Interviewer: How does an antibody grip a largely helical surface where greasy side chains lie among aspartates and arginines? That is the problem posed by this ABM domain-containing protein from Actinomycetes.

The target sequence: MSYVLRAEWTIGEGHTDTVLKALAELGPLSRREPGNKIYQPYQAPDRPDVIHIFEVYEDESAFQAHIDSDHYQRLVIGTVAPLLVDRQRAVFHTLDL

The starting antibody Fv: VH: QVQLVESGGGSVQPGRSLRLSCEASGFDFSDYSMHWVRQPPGKGLEWVSSISPDGDVIAYADSVKGRFTISRDNARNSLYLQMNSLRLEDTAFYYCAKEGDEYRYGGLVLDYWGQGTLVTVSS VL: QSVLTQPPSASGTPGQRVTISCSGSSSNVGETWVYWYQQLPGTAPKLLIYRNNERPSGVPDRFSGSRSGTSASLAISGLRSEDEADYYCAASDIDKLIPVVFGTGTKVTVL

Backbone model:
Amino acid sequence: MSYVLRAEWTIGEGHTDTVLKALAELGPLSRREPGNKIYQPYQAPDRPDVIHIFEVYEDESAFQAHIDSDHYQRLVIGTVAPLLVDRQRAVFHTLDL
Amino acid sequence: QVQLVESGGGSVQPGRSLRLSCEASGFDFSDYSMHWVRQPPGKGLEWVSSISPDGDVIAYADSVKGRFTISRDNARNSLYLQMNSLRLEDTAFYYCAKEGDEYRYGGLVLDYWGQGTLVTVSS
Amino acid sequence: QSVLTQPPSASGTPGQRVTISCSGSSSNVGETWVYWYQQLPGTAPKLLIYRNNERPSGVPDRFSGSRSGTSASLAISGLRSEDEADYYCAASDIDKLIPVVFGTGTKVTVL
Repeated sequence: MSYVLRAEWTIGEGHTDTVLKALAELGPLSRREPGNKIYQPYQAPDRPDVIHIFEVYEDESAFQAHIDSDHYQRLVIGTVAPLLVDRQRAVFHTLDL
Repeated sequence: QVQLVESGGGSVQPGRSLRLSCEASGFDFSDYSMHWVRQPPGKGLEWVSSISPDGDVIAYADSVKGRFTISRDNARNSLYLQMNSLRLEDTAFYYCAKEGDEYRYGGLVLDYWGQGTLVTVSS
Repeated sequence: QSVLTQPPSASGTPGQRVTISCSGSSSNVGETWVYWYQQLPGTAPKLLIYRNNERPSGVPDRFSGSRSGTSASLAISGLRSEDEADYYCAASDIDKLIPVVFGTGTKVTVL
């Protein structure tokens, strides 16, 4: 059973390119975490100001290591969060089928 | 040496206005977000407002929204707080604070503070 | 206004260890690193601890921090009279999008 996050960031006017630049650094760093299985940002073509992130971790402690990381705190908390007008996140578990 | 020097505090009646200034030196002012934090005498710290390096991202605490306006002049290394419609509960020391370098601190931190300027609102 | 909860006071004798708790929520202490500020009497706050447990230059190693779940703690080992001050934890709140949420503050007294 893996730990799944679905995140949604709604970006304030004029800041999408800055957030995408932060994600270009954050993505590879997150995928190098020992407990990360997937870290994939995506967007709808007609809603570039809304970024979705599909994330899969080995377990909850691997996700805690992600949010405790230097790159999460610097890039998400320090760079991205001030540029958002809304943030949603939900937790799921994989089904072993 | 990083220095932040606030000025413009004083005593005013409710409903009046004051403009606070903060003069910065010892760092590249235009590279950093800046903050105002207040502290009523004998009480705790309360975040008031922030402004991004280029001035295009601004945030306010709910308690001051619509009454206070933060601004900056990067050519003069100056941060400002225009305080309108002042209330008794706005009485506090007002600190100017510098946001720290993300690479050094890993997140949002106020690494240098001024000594504060006192605003007293009384009738 | 969002706030992190701290005990209003803590005390010790010189040489003792004093701990100060900081209680938040999943969207602040639980998700963002915790910072600590020291405010000596009559002075402005100064940064004491960053990234939960790191010290800026000039802060003695007898100050240490920790974070677990939605709580954080500051420890002062080898308590000295010059440590008598107010101490504030701080974090961001990423759900409410608040850049800085301070704790209620703890007055440390050296007996």

Designer: Every effect on binding discussed here, like every structure, is computed rather than measured. H: and L: mark heavy and light chain residues, numbered sequentially along each chain; unprefixed residues are the target's. Each candidate is built on, and compared with, the best design so far, the incumbent.

Interviewer: In CDR-H3, H:G106 makes a backbone-to-backbone hydrogen bond with R74. What does H:G106Y do?

Designer: Predicted binding is about the same, so glycine stays. Tyrosine lies against D70, Q73 and R74, but that bond disappears, as does one from L:W33 to D68. Gains and losses may cancel.

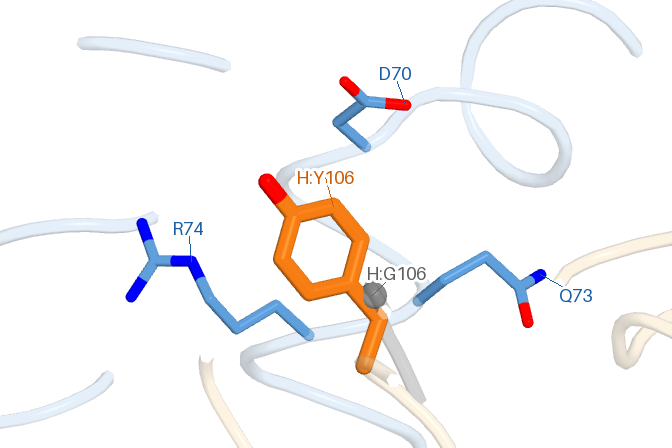
H:G106Y near D70, Q73 and R74, with the old side chain gray, the new one orange and target residues blue. The close-ups each come from a single predicted structure, whose polar contacts are dashed; some don't hold up in repeat predictions, and the text doesn't count them.

Interviewer: And H:G106Q, replacing the same glycine?

Designer: Again, no real change is expected. Glutamine reaches D70, perhaps offsetting the loss of those same hydrogen bonds.

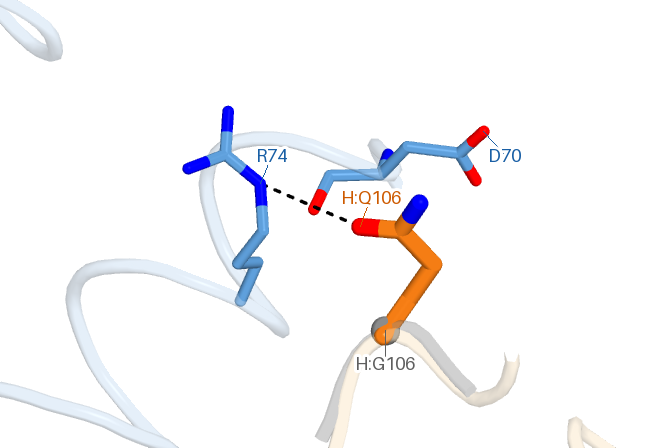
H:G106Q with D70 and R74.

Interviewer: L:R51, in CDR-L2, forms a salt bridge with D70. What about L:R51Y?

Designer: It is predicted to weaken binding. Tyrosine finds no lasting contact. Its ring may fit poorly here, so the missing bridge need not be the cause.

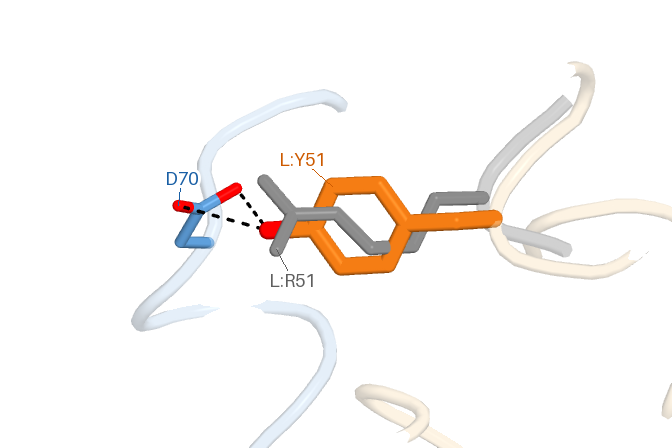
L:R51Y beside D70.

Interviewer: H:Y103 touches R74, L:T32 touches I77, and L:I94 meets I77, A81 and R87. How does H:Y103K + L:T32Q + L:I94R fare?

Designer: This candidate is predicted to bind far more weakly, and it cannot be placed reliably on the target. Added positive charge near R74 and R87 could be responsible, but no single mutation can be blamed.

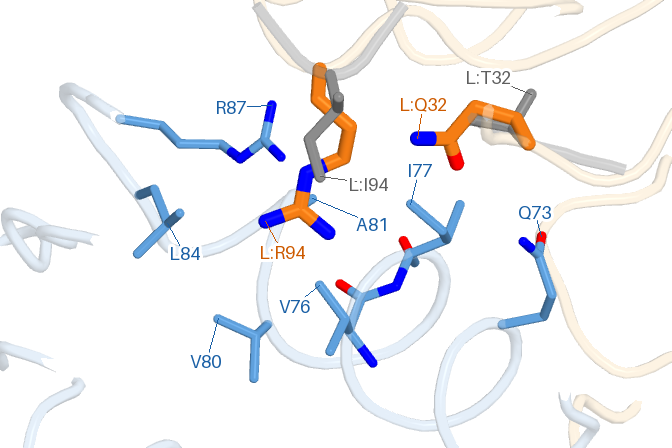
L:I94R and L:T32Q laid onto the incumbent's pose, near I77, A81 and R87.

Interviewer: Back at the D70 salt bridge, what happens with L:R51A?

Designer: Predicted binding holds level, and the incumbent stands. Alanine makes no stable contact, which suggests that the bridge is dispensable and that tyrosine's trouble is its shape.

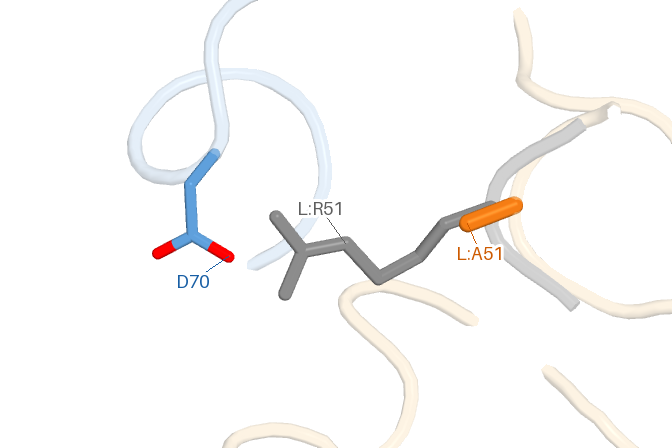
L:R51A beside D70.

Interviewer: H:E102, in CDR-H3, rests against R74 and G78 and hydrogen-bonds to T79. What of H:E102L?

Designer: It is predicted to strengthen binding and becomes the incumbent. Leucine keeps only the G78 contact, so contacts alone don't explain the gain. Possibly it avoids the cost of stripping water from a carboxylate.

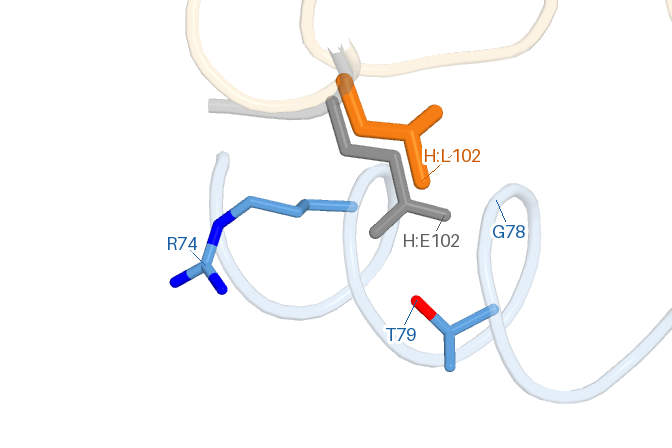
H:E102L with R74, G78 and T79.

Interviewer: In CDR-L1, L:E31 touches I67, hydrogen-bonds to Y72 and Q73, and pairs with R87 and R89. What does L:E31T do?

Designer: It is expected to hurt. Threonine still touches Y72, keeps the backbone bond to Q73 and hydrogen-bonds to R89, but loses I67, the Y72 bond and the salt bridges. It is probably too short for this space.

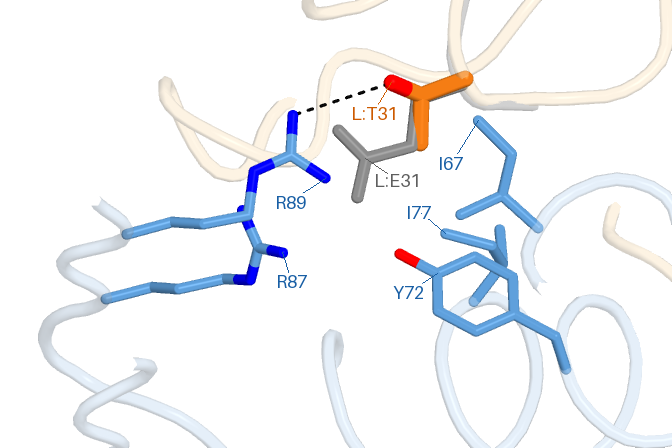
L:E31T among I67, Y72, R87 and R89.

Interviewer: H:Y103 leans on R74 from CDR-H3. And H:Y103D?

Designer: Expected affinity hardly moves, so tyrosine stays. Aspartate only grazes R74, and L:W33 loses its hold on D68. The ring at H:103 apparently contributes little.

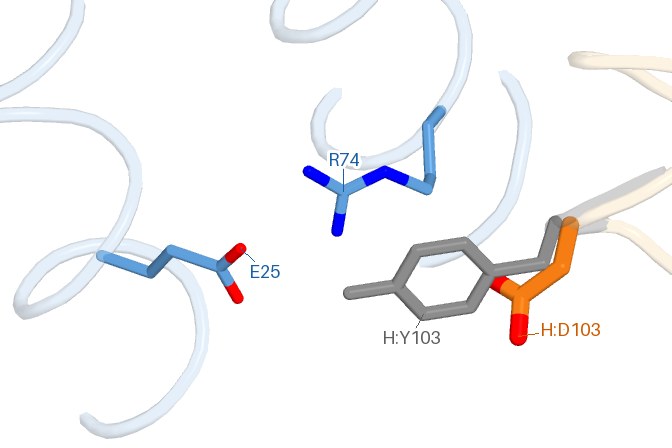
H:Y103D with E25 and R74.

Interviewer: H:L108, in the same loop, just brushes I77 and G78. What about H:L108Q?

Designer: The candidate is predicted to bind more tightly, and the mutation is kept. Glutamine hydrogen-bonds to the backbone of I77, which plausibly outweighs a lost contact between L:L97 and D86.

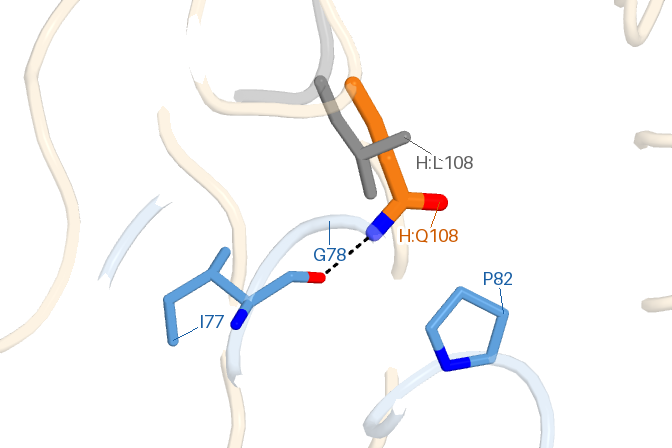
H:L108Q near I77, G78 and P82.

Interviewer: L:L97, in CDR-L3, sits against L84 and V85. How does L:L97N do?

Designer: It is predicted to weaken binding greatly. Asparagine scarcely reaches A81 and L84, and L:I94 loses A81. A small amide is probably a poor partner for this nonpolar patch.

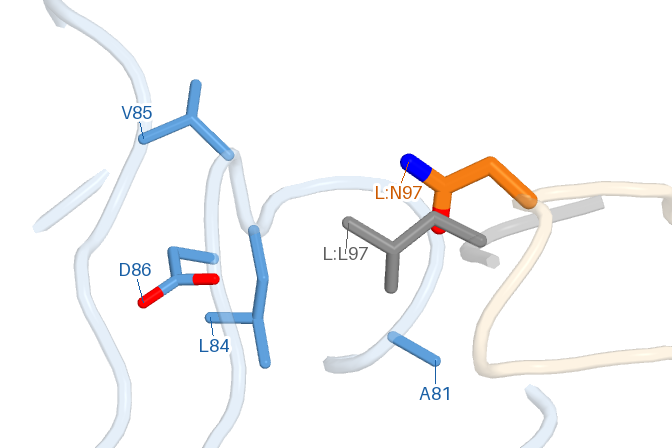
L:L97N with A81, L84, V85 and D86.

Interviewer: L:W33 spans D68, S69, D70 and Q73, hydrogen-bonding to D68 and Q73. What if it changes along with the partners of R74 and D70, in H:G106T + L:W33K + L:R51Y?

Designer: That is expected to hurt badly. Threonine and lysine touch only Q73, while tyrosine hydrogen-bonds to D70. Losing tryptophan's broad face may matter, but L:R51Y is already unfavorable alone.

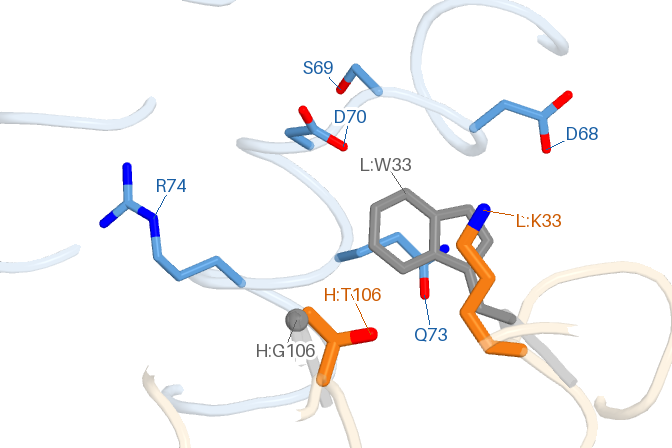
L:W33K and H:G106T near D68, D70, Q73 and R74.

Interviewer: H:G107 skims Q73 and G78, L:S92 skims I77, and L:D95 pairs with R87. What comes of H:G107S + L:S92T + L:D95E?

Designer: Binding is predicted to stay much the same, and none is kept. Serine remains marginal, threonine settles against I77, and glutamate loses the salt bridge. These effects may balance.

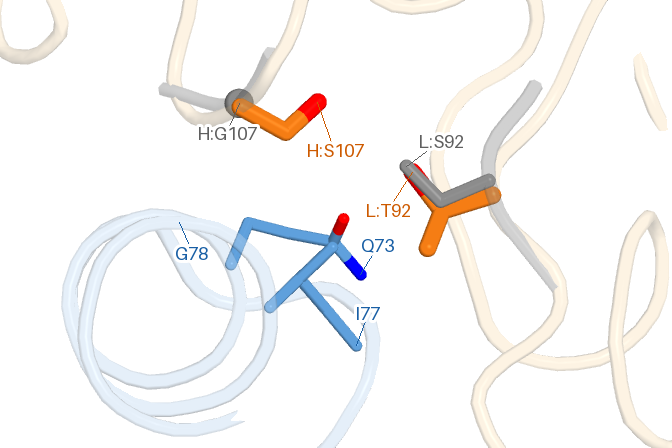
H:G107S and L:S92T with Q73, I77 and G78.

Interviewer: H:L102 now touches G78. What does H:L102V change?

Designer: Little in predicted affinity, so leucine remains. Valine meets both R74 and G78, with some contacts gained elsewhere. Either nonpolar side chain seems to serve.

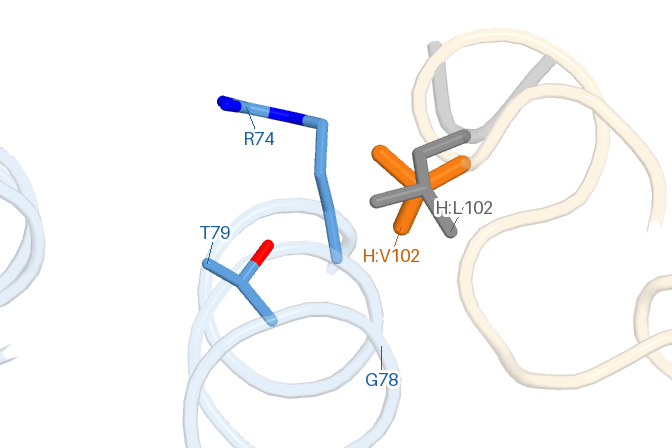
H:L102V near R74, G78 and T79.

Interviewer: Consider H:G106Y + L:W33Y + L:D95I, replacing the glycine bonded to R74, the tryptophan over D68 and the aspartate paired with R87.

Designer: It is predicted to bind far more weakly. H:Y106 meets D70, Q73 and R74; L:Y33 bonds to D70 and Q73 but leaves D68 and S69; L:I95 hardly reaches R87. Since H:G106Y alone is neutral in the starting design, suspicion falls on the light chain pair.

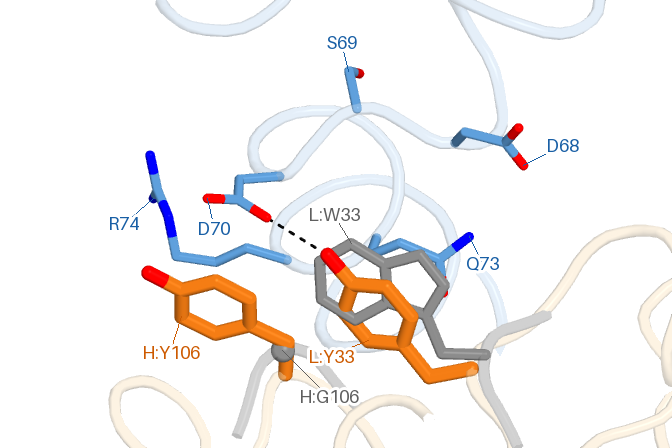
L:W33Y and H:G106Y with D68, D70, Q73 and R74.

Interviewer: L:V100, in CDR-L3, has no persistent contact with the target. What about L:V100A?

Designer: It is expected to help and is carried forward. Alanine has no such contact either, though H:Q108 gains P82 and L:E31 gains I67. The loops may settle differently, but those gains also accompany the neutral H:L102V, so the cause is unclear.

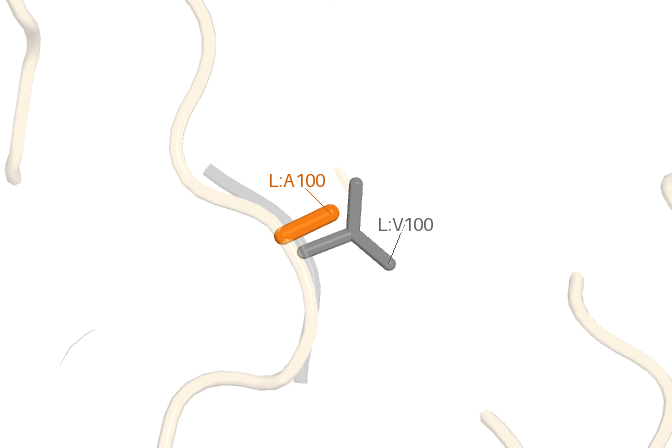
L:V100A, with no target residue close enough to draw.

Interviewer: H:R104 has no regular target partner, L:E31 bridges to R87 and R89, and L:I94 touches I77, A81 and R87. How does H:R104L + L:E31W + L:I94F fare?

Designer: It is predicted to strengthen binding and becomes the incumbent. Tryptophan gives up the salt bridges but lies against F63, I67, Y72, R87 and R89, still bonding to Y72 and Q73. Phenylalanine adds V76 and L84, while H:L104 stays unengaged. R89 also gains a hydrogen bond from L:S26 and a salt bridge from L:D95. Fuller aromatic packing is a plausible reason, though no mutation is isolated.

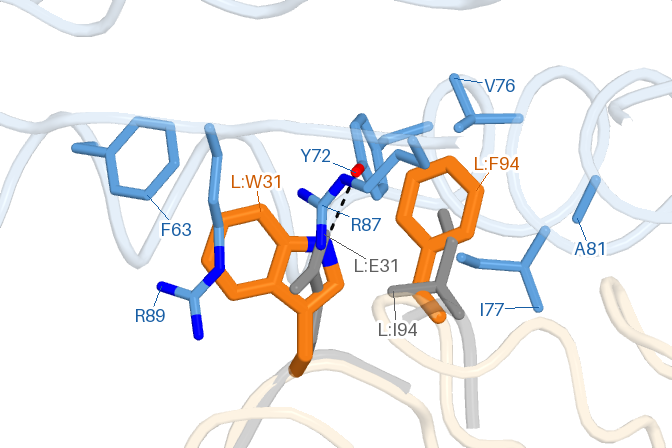
L:E31W and L:I94F among F63, Y72, V76, I77, R87 and R89.

Interviewer: L:R51 still pairs with D70. And L:R51K?

Designer: Predicted binding is essentially unchanged, so arginine stays. Lysine preserves the salt bridge and seems an equivalent fit.

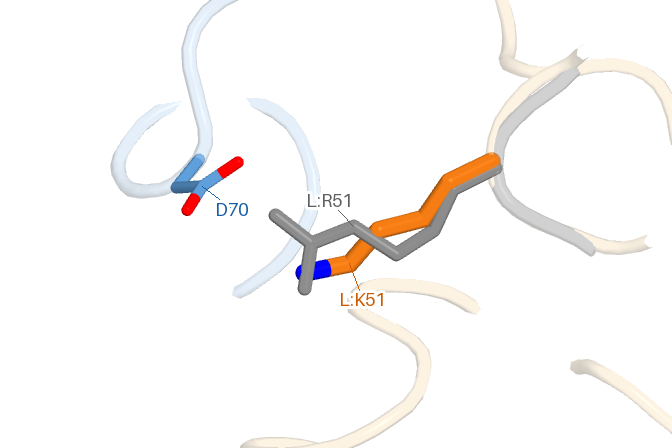
L:R51K beside D70.

Interviewer: H:D56, in CDR-H2, grazes H15, and H:G107 brushes Q73, I77 and G78. What if they change with D70's partner, in H:D56S + H:G107L + L:R51F?

Designer: That is expected to hurt severely, and no dependable bound arrangement emerges. Leucine might crowd the helix, or phenylalanine might fit as poorly as tyrosine, but both are guesses.

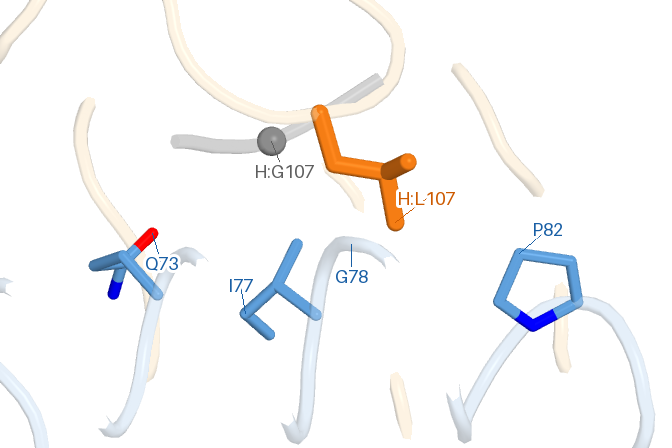
H:G107L near Q73, I77, G78 and P82.

Interviewer: Which design comes out best?

Designer: The one carrying H:E102L + H:R104L + H:L108Q + L:E31W + L:I94F + L:V100A. It is predicted to bind far more tightly than the start, with a confidently modelled interface.

Its sequence: VH: QVQLVESGGGSVQPGRSLRLSCEASGFDFSDYSMHWVRQPPGKGLEWVSSISPDGDVIAYADSVKGRFTISRDNARNSLYLQMNSLRLEDTAFYYCAKEGDLYLYGGQVLDYWGQGTLVTVSS VL: QSVLTQPPSASGTPGQRVTISCSGSSSNVGWTWVYWYQQLPGTAPKLLIYRNNERPSGVPDRFSGSRSGTSASLAISGLRSEDEADYYCAASDFDKLIPAVFGTGTKVTVL

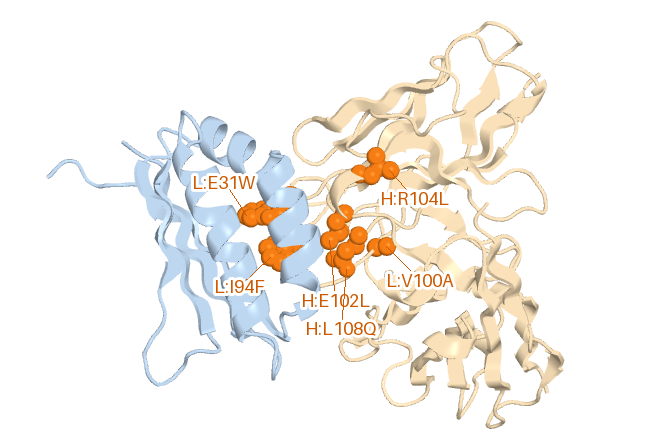
The final complex, with the target pale blue, the binder pale orange and side chains that differ from the start as orange spheres.

Interviewer: So what does this target want from a binder?

Designer: The predictions favor an interface carried mainly by CDR-L1 and CDR-L3. They favor large aromatics at L:31, facing F63, Y72 and the arginines, and at L:94, over V76, I77 and A81, although these arrive together with H:R104L. Leucine suits L:97, against L84 and V85. Tryptophan at L:33 and aspartate at L:95 look worth keeping, on the evidence of combined mutations only, and alanine is preferred to valine at L:100.

In CDR-H3, they favor a nonpolar side chain at H:102 and glutamine at H:108, where it can reach the backbone of I77. H:103 and H:106 tolerate the single changes tried, and L:51 accepts arginine, lysine or alanine.

They argue against a short polar residue at L:31 or L:97 and a ring at L:51. More tentatively, they discourage bulk at H:107 and extra positive charge facing R74 and R87.